# Designing a minibinder against HupF

The target is hydrogenase assembly protein HupF from Candidatus Aenigmatarchaeota archaeon: MCLSKPQKVLEVKGKRVLIEFEGAKKLVRSPFPVKKNDYVLCQNNVVVQKISKKTAMEMIREWKEMNQWIQKQK

The starting binder has 94 residues: SEDERAARYHLKKFERLADHYAKNPLEGDFSDENIRENIDFFRRLFEPLRKVSRDFAEELFRYALRMSRHYPRLRERVEELVEKKGFGRVIEEQ

The predicted pose of the binder on its target:
């Protein structure tokens, strides 16, 4: 996992937030309000930062491209 | 060459990430799982870069050390990897 791997908020249920990256889902806690379809960064199962969709999509694309390049080099 | 262009392209992305985290550190420290995932990623990226040139691999490690400077447990593991791969002098330059 890269330090900056963004997670998409799928669902908010009180203090708990369901997030997703590449199909992998995780339930975390958020000390501040977030909404469905927000993008966030997490540490130790806690949301620590909300990021823009534009920034998140750029990071996701860059992560995917680096992993694809690594795979091609086997 | 195409290999050098690809290596530079991906290193430039990694440099931007390293600079971001150096200037905007995330709150808290990484879990053991997150540390392992980051170390595995650095190792996997090192292999193809090293095949292109030692300089690209060295550049990767400079960025990894910069990225981890605010995270002592991650930094320790990054330094271990850098030394294991024979790039220990890069640690001293930091």
């Amino acid at each position: 996992m890269c330090l900056s791997k963004p997670q998409k908020v799928l669902e908010v249920k009180g203090k708990r937030v369901l997030i997703e990256f590449e199909g992998a889902k995780k339930l975390v806690r958020s000390p501040f309000p977030v909404k469905k379809n927000d993008y966030v960064l997490c540490q130790n199962n806690v949301v620590v930062q909300k990021i823009s969709k534009k920034t998140a999509m750029e990071m996701i694309r860059e992560w995917k491209e680096m992993n694809q390049w690594i795979q091609k080099q086997k | 060459s195409e290999d050098e262009r690809a290596a530079r392209y991906h290193l430039k992305k990694f440099e931007r990430l390293a600079d971001h985290y150096a200037k905007n550190p995330l709150e808290g420290d990484f879990s053991d799982e997150n540390i392992r995932e980051n170390i595995d990623f650095f190792r996997r990226l090192f292999e193809p870069l090293r095949k292109v040139s030692r300089d690209f691999a060295e550049e990767l490690f400079r960025y990894a050390l910069r990225m981890s400077r605010h995270y002592p447990r991650l930094r320790e593991r990054v330094e271990e990897l850098v030394e294991k791969k024979g790039f220990g002098r890069v640690i001293e330059e930091q």

The site spans the target's N-terminus around L3, a strand-and-loop region from L41 to Q49, and a helix bearing E62, W63, M66, W69 and I70. The binder meets it mainly through helices 1 and 2 and the loop between them. All structures and binding effects here are computed, and would need experiments to confirm them.

## 1. Position 41

Changing F to Y at position 41 puts predicted binding below that of the parent sequence, the best design so far. In helix 2, binder F41 rests against target W63, M66 and I70, whereas tyrosine touches M1 and M66. Its hydroxyl may suit this nonpolar patch poorly, and the change is dropped.

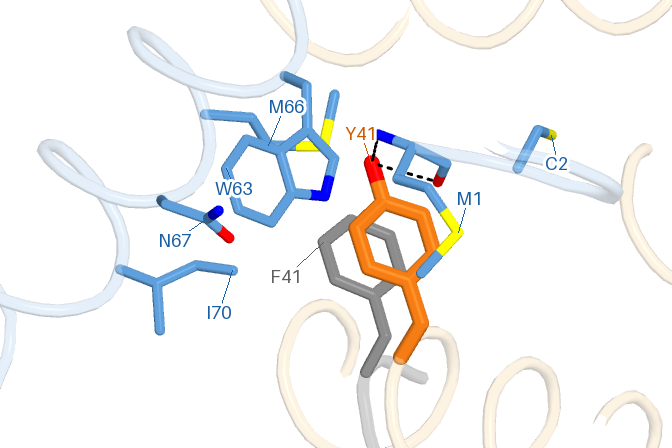
F to Y at position 41, with the old side chain gray, the new one orange, and target residues including W63, M66 and I70 blue. Here and below, any dashes link polar atoms that lie close in one sampled model; the text follows the consensus of the predictions, so the two can differ.

## 2. Position 27

Changing E to A at position 27 basically leaves predicted binding as it was. The loop glutamate only grazes target Q43 and V48. With alanine, the binder backbone at 27 and 28 hydrogen-bonds to target Q43, without evident benefit. The parent sequence stays.

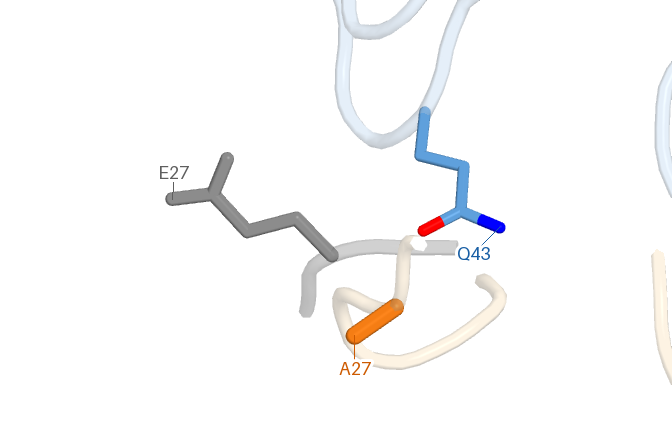
E to A at position 27, beside target Q43.

## 3. Positions 13, 29 and 41

With K to S at position 13, D to F at 29 and F to L at 41, the variant is predicted to be about as good a binder as the parent sequence. Serine loses the salt bridge to target E65, position 29 stays peripheral, and leucine retains only target W63. New helix 1 contacts with target L3 and E62 may compensate. None of the changes is kept.

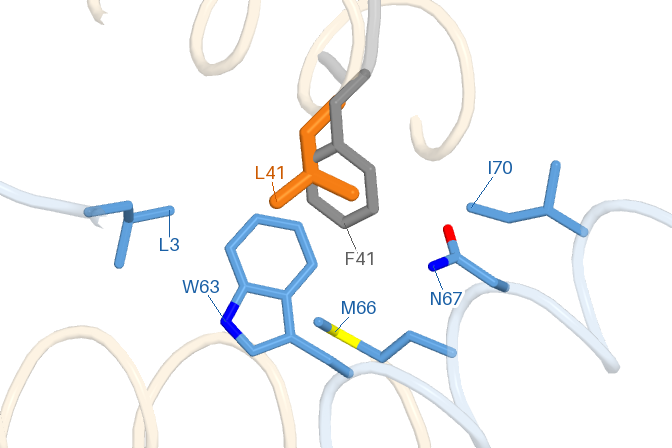
F to L at position 41, with target W63, M66 and I70.

## 4. Position 34

The variant with N to E at position 34 is modelled to bind more strongly than the parent sequence, and replaces it. Asparagine in helix 2 hardly reaches target Q43 and N44. Glutamate lies against Q43, hydrogen-bonds to the N44 backbone and forms a salt bridge with target K26. Its extra length and charge plausibly both help.

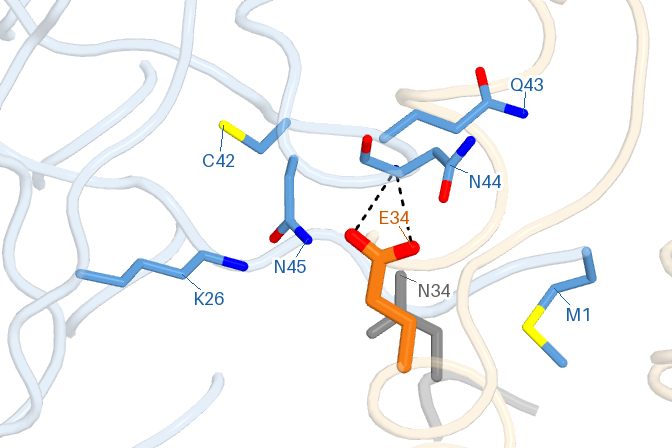
N to E at position 34, with target K26, Q43 and N44.

## 5. Position 44

Built from the new parent sequence, the variant with R to M at position 44 is the weaker predicted binder and is discarded. Methionine preserves contact with target I70 but loses arginine's hydrogen bond to target N67. Binder E34 also loses its salt bridge, so the cost may not be purely local.

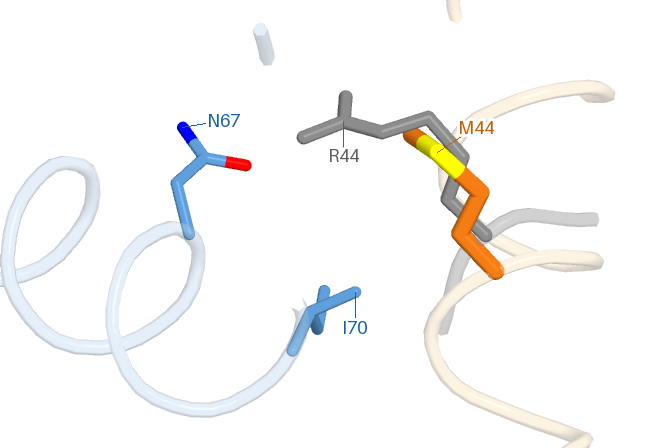
R to M at position 44, near target N67 and I70.

## 6. Position 37

Versus the parent sequence, E to Q at position 37 is expected to bind worse. Binder E37 pairs with target K5, while neutral glutamine finds no lasting partner, suggesting that charge matters here. The bridge from binder E34 to target K26 also disappears. Glutamate stays.

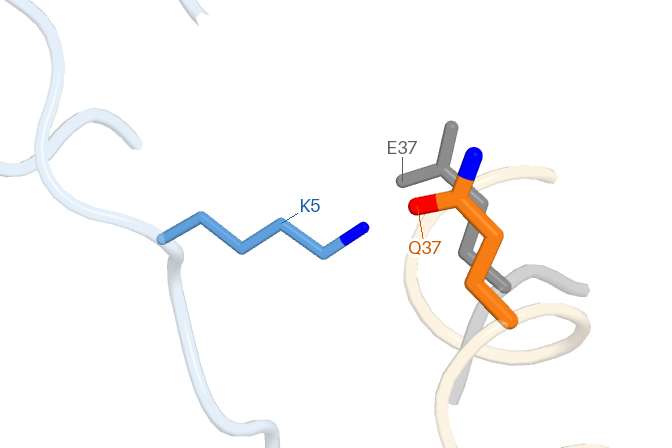
E to Q at position 37, near target K5.

## 7. Position 48

Prediction places P to A at position 48 above the parent sequence, and the change is kept. Alanine retains target W69 and Q73 and adds I70, while binder A7 also reaches W69. Removing proline probably lets helix 2 sit more regularly. The gain comes despite losing the hydrogen bond from binder R44 to target N67.

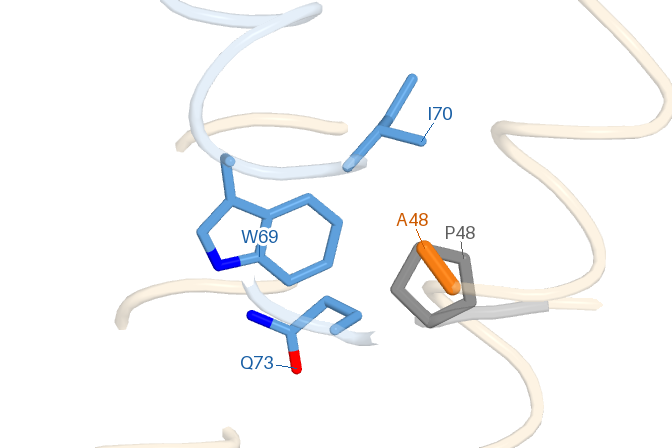
P to A at position 48, with target W69, I70 and Q73.

## 8. Position 30

What F to D at position 30 does is reduce predicted binding, so phenylalanine stays. Its ring sits against target C2 and Q43; aspartate instead touches M1 and hydrogen-bonds to Q43. Binder L17 and H20 lose target S4. The new polar bond apparently cannot replace nonpolar bulk in this loop.

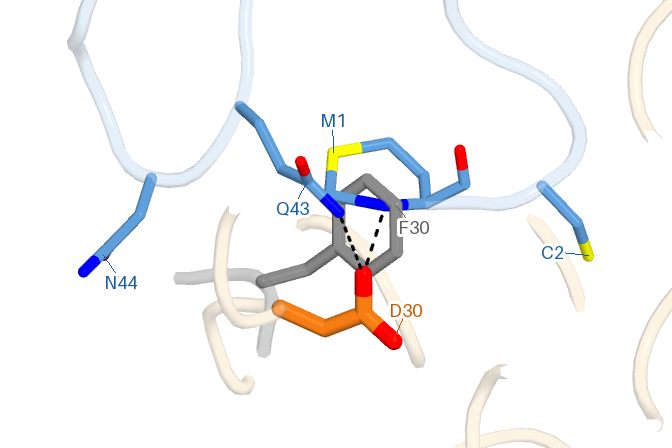
F to D at position 30, with target M1, C2 and Q43.

## 9. Positions 10, 27 and 52

With H to Q at position 10, E to P at 27 and V to I at 52, the variant is a better predicted binder than the parent sequence. Glutamine keeps target M66 and W69 but lets go of E65. Proline trades a backbone hydrogen bond to target Q43 for contact with V48, and may stiffen the loop. Isoleucine settles against target W69, which valine only brushes. All three carry forward, their separate contributions unknown.

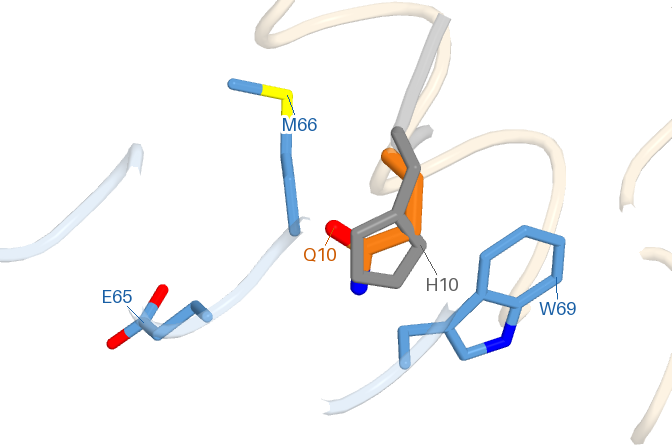
H to Q at position 10, with target E65, M66 and W69.

## 10. Position 49

The variant with L to F at position 49 is computed to bind about as strongly as the parent sequence. Both side chains meet target W69, but with phenylalanine, binder L45 and I52 lose it. The larger ring may simply displace its neighbours. Leucine is retained.

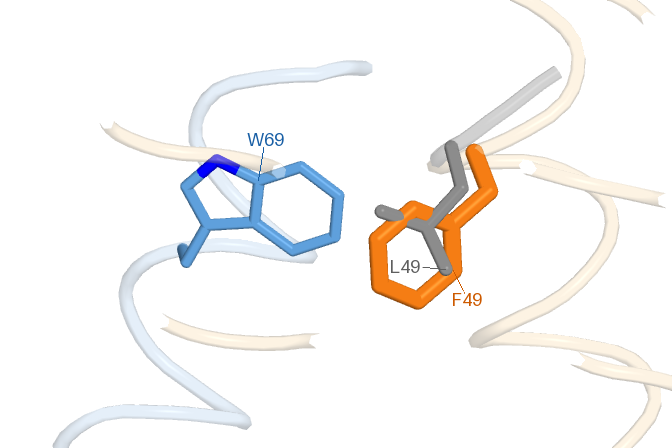
L to F at position 49, beside target W69.

## 11. Positions 14 and 21

Adding F to L at position 14 and Y to F at 21 to the parent sequence gives the stronger predicted binder. In helix 1, leucine loosens contact with target C2, while position 21 extends from target L3 to L41 and M59 as well. Shedding the hydroxyl plausibly suits that hydrophobic surface, though neither change is tested alone. Both are kept.

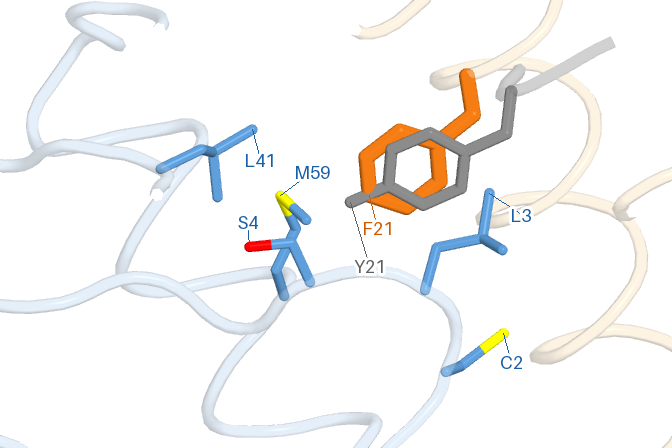
Y to F at position 21, with target L3, L41 and M59.

## 12. Positions 7 and 41

Versus the parent sequence, A to G at position 7 with F to G at 41 is predicted to bind about equally well. Position 7 nearly loses target W69, and position 41 gives up target W63, M66 and I70. New contacts from binder A6 to target W69 and from binder N38 to the target M1 backbone may offset this surprisingly tolerated loss. Neither glycine is adopted.

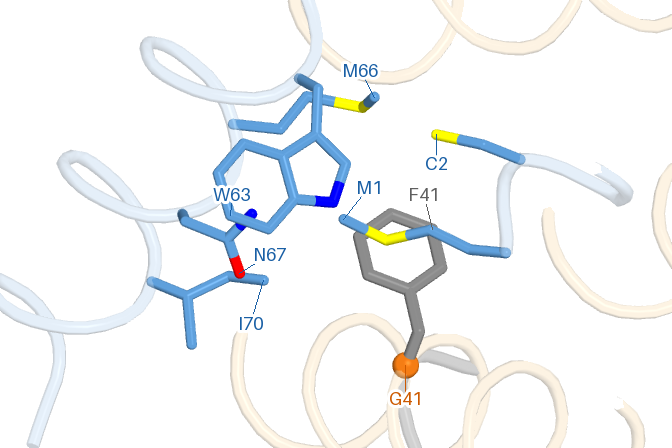
F to G at position 41, with target M1, W63, M66 and I70.

## 13. Positions 28 and 38

Prediction puts G to T at position 28 with N to L at 38 below the parent sequence, and both are dropped. Threonine adds a hydrogen bond to target Q43, but nearby loop contacts with target L41 and Q49 vanish. Leucine gains target W63 but cannot make asparagine's hydrogen bond to the target L3 backbone. Either change could be responsible.

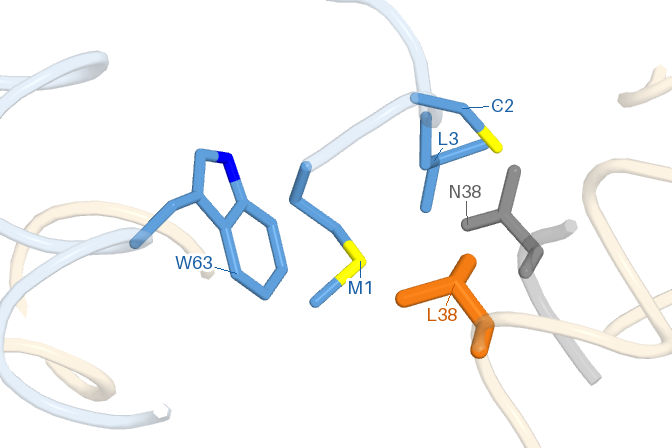
N to L at position 38, with target L3 and W63.

## 14. Position 16

Changing R to F at position 16 leaves modelled binding essentially unchanged. A salt bridge from helix 1 to target E62 gives way to a ring lying across E58, M59 and E62, apparently an even trade. Arginine stays.

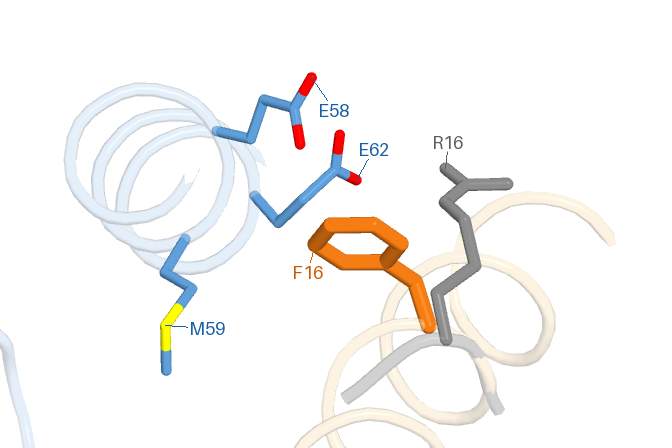
R to F at position 16, with target E58, M59 and E62.

## 15. Positions 30 and 37

With F to S at position 30 and E to Y at 37, the variant is a far worse predicted binder than the parent sequence and is discarded. Serine loses target L3 and scarcely meets Q43. Tyrosine reaches target K5 and W63, whereas glutamate in this parent only skims M1. Losing the ring and losing the charge may both hurt, as variants 8 and 6 suggest.

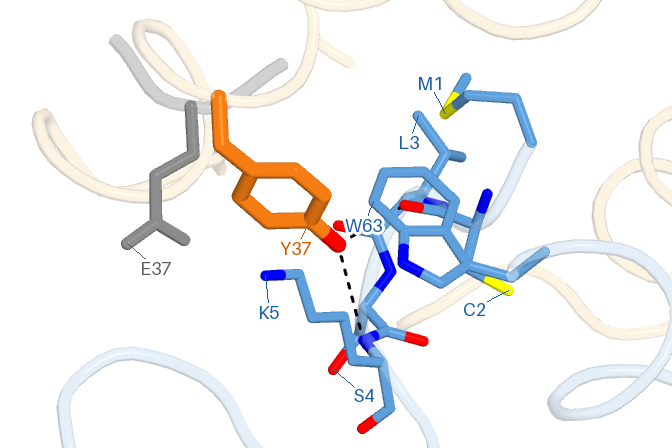
E to Y at position 37, with target M1, K5 and W63.

## 16. Positions 16 and 17

The variant with R to K at position 16 and L to I at 17 is expected to bind about as strongly as the parent sequence. Lysine preserves the salt bridge to target E62. Isoleucine withdraws from target C2 and M59, perhaps balanced by a new bridge from binder K13 to target E62. Neither is kept.

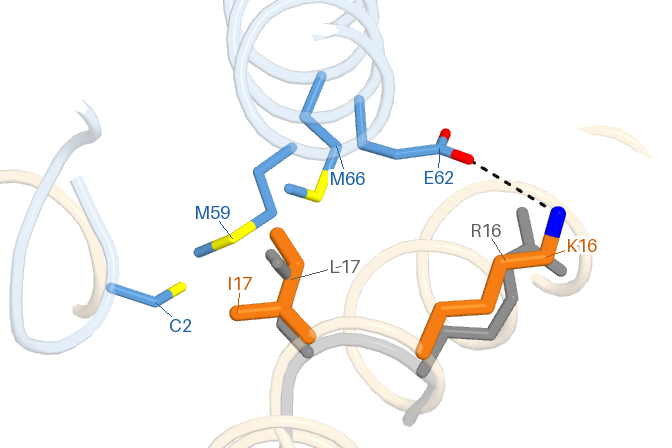
R to K at position 16 and L to I at 17, with target C2, M59, E62 and M66.

## The final design

Variant 11 is the best overall, with predicted binding far better than the start and a confidently modelled interface. It carries the new residues Q10, L14, F21, P27, E34, A48 and I52.

Its sequence is: SEDERAARYQLKKLERLADHFAKNPLPGDFSDEEIRENIDFFRRLFEALRKISRDFAEELFRYALRMSRHYPRLRERVEELVEKKGFGRVIEEQ

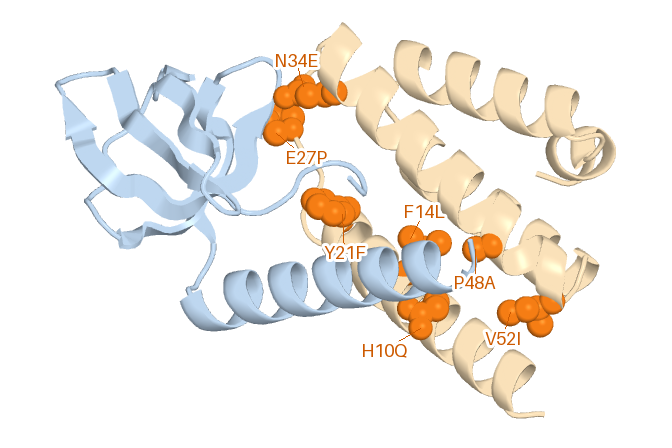
The final complex, with the target pale blue, the binder pale orange and side chains that differ from the start as orange spheres.

## What this target wants

The predictions favor nonpolar side chains around target W69 and I70, supplied by binder L45, A48, L49 and I52, and aromatic rings at binder 21 and 30 against target L3. Alanine at 48 and glutamate at 34, which reaches target Q43 and N44, are the changes that help on their own.

Favored polar binder residues include E37, N38 against the target L3 backbone, and R44 near target N67. Binder K13 and R16 pair with target E65 and E62, but appear replaceable. Binder position 41 tolerates leucine or glycine alongside other changes, despite phenylalanine's broad contacts.

In the binder, the predictions argue against tyrosine at 41, methionine at 44, proline at 48, small polar residues at 30, removing the charge at 37, and combining T28 with L38.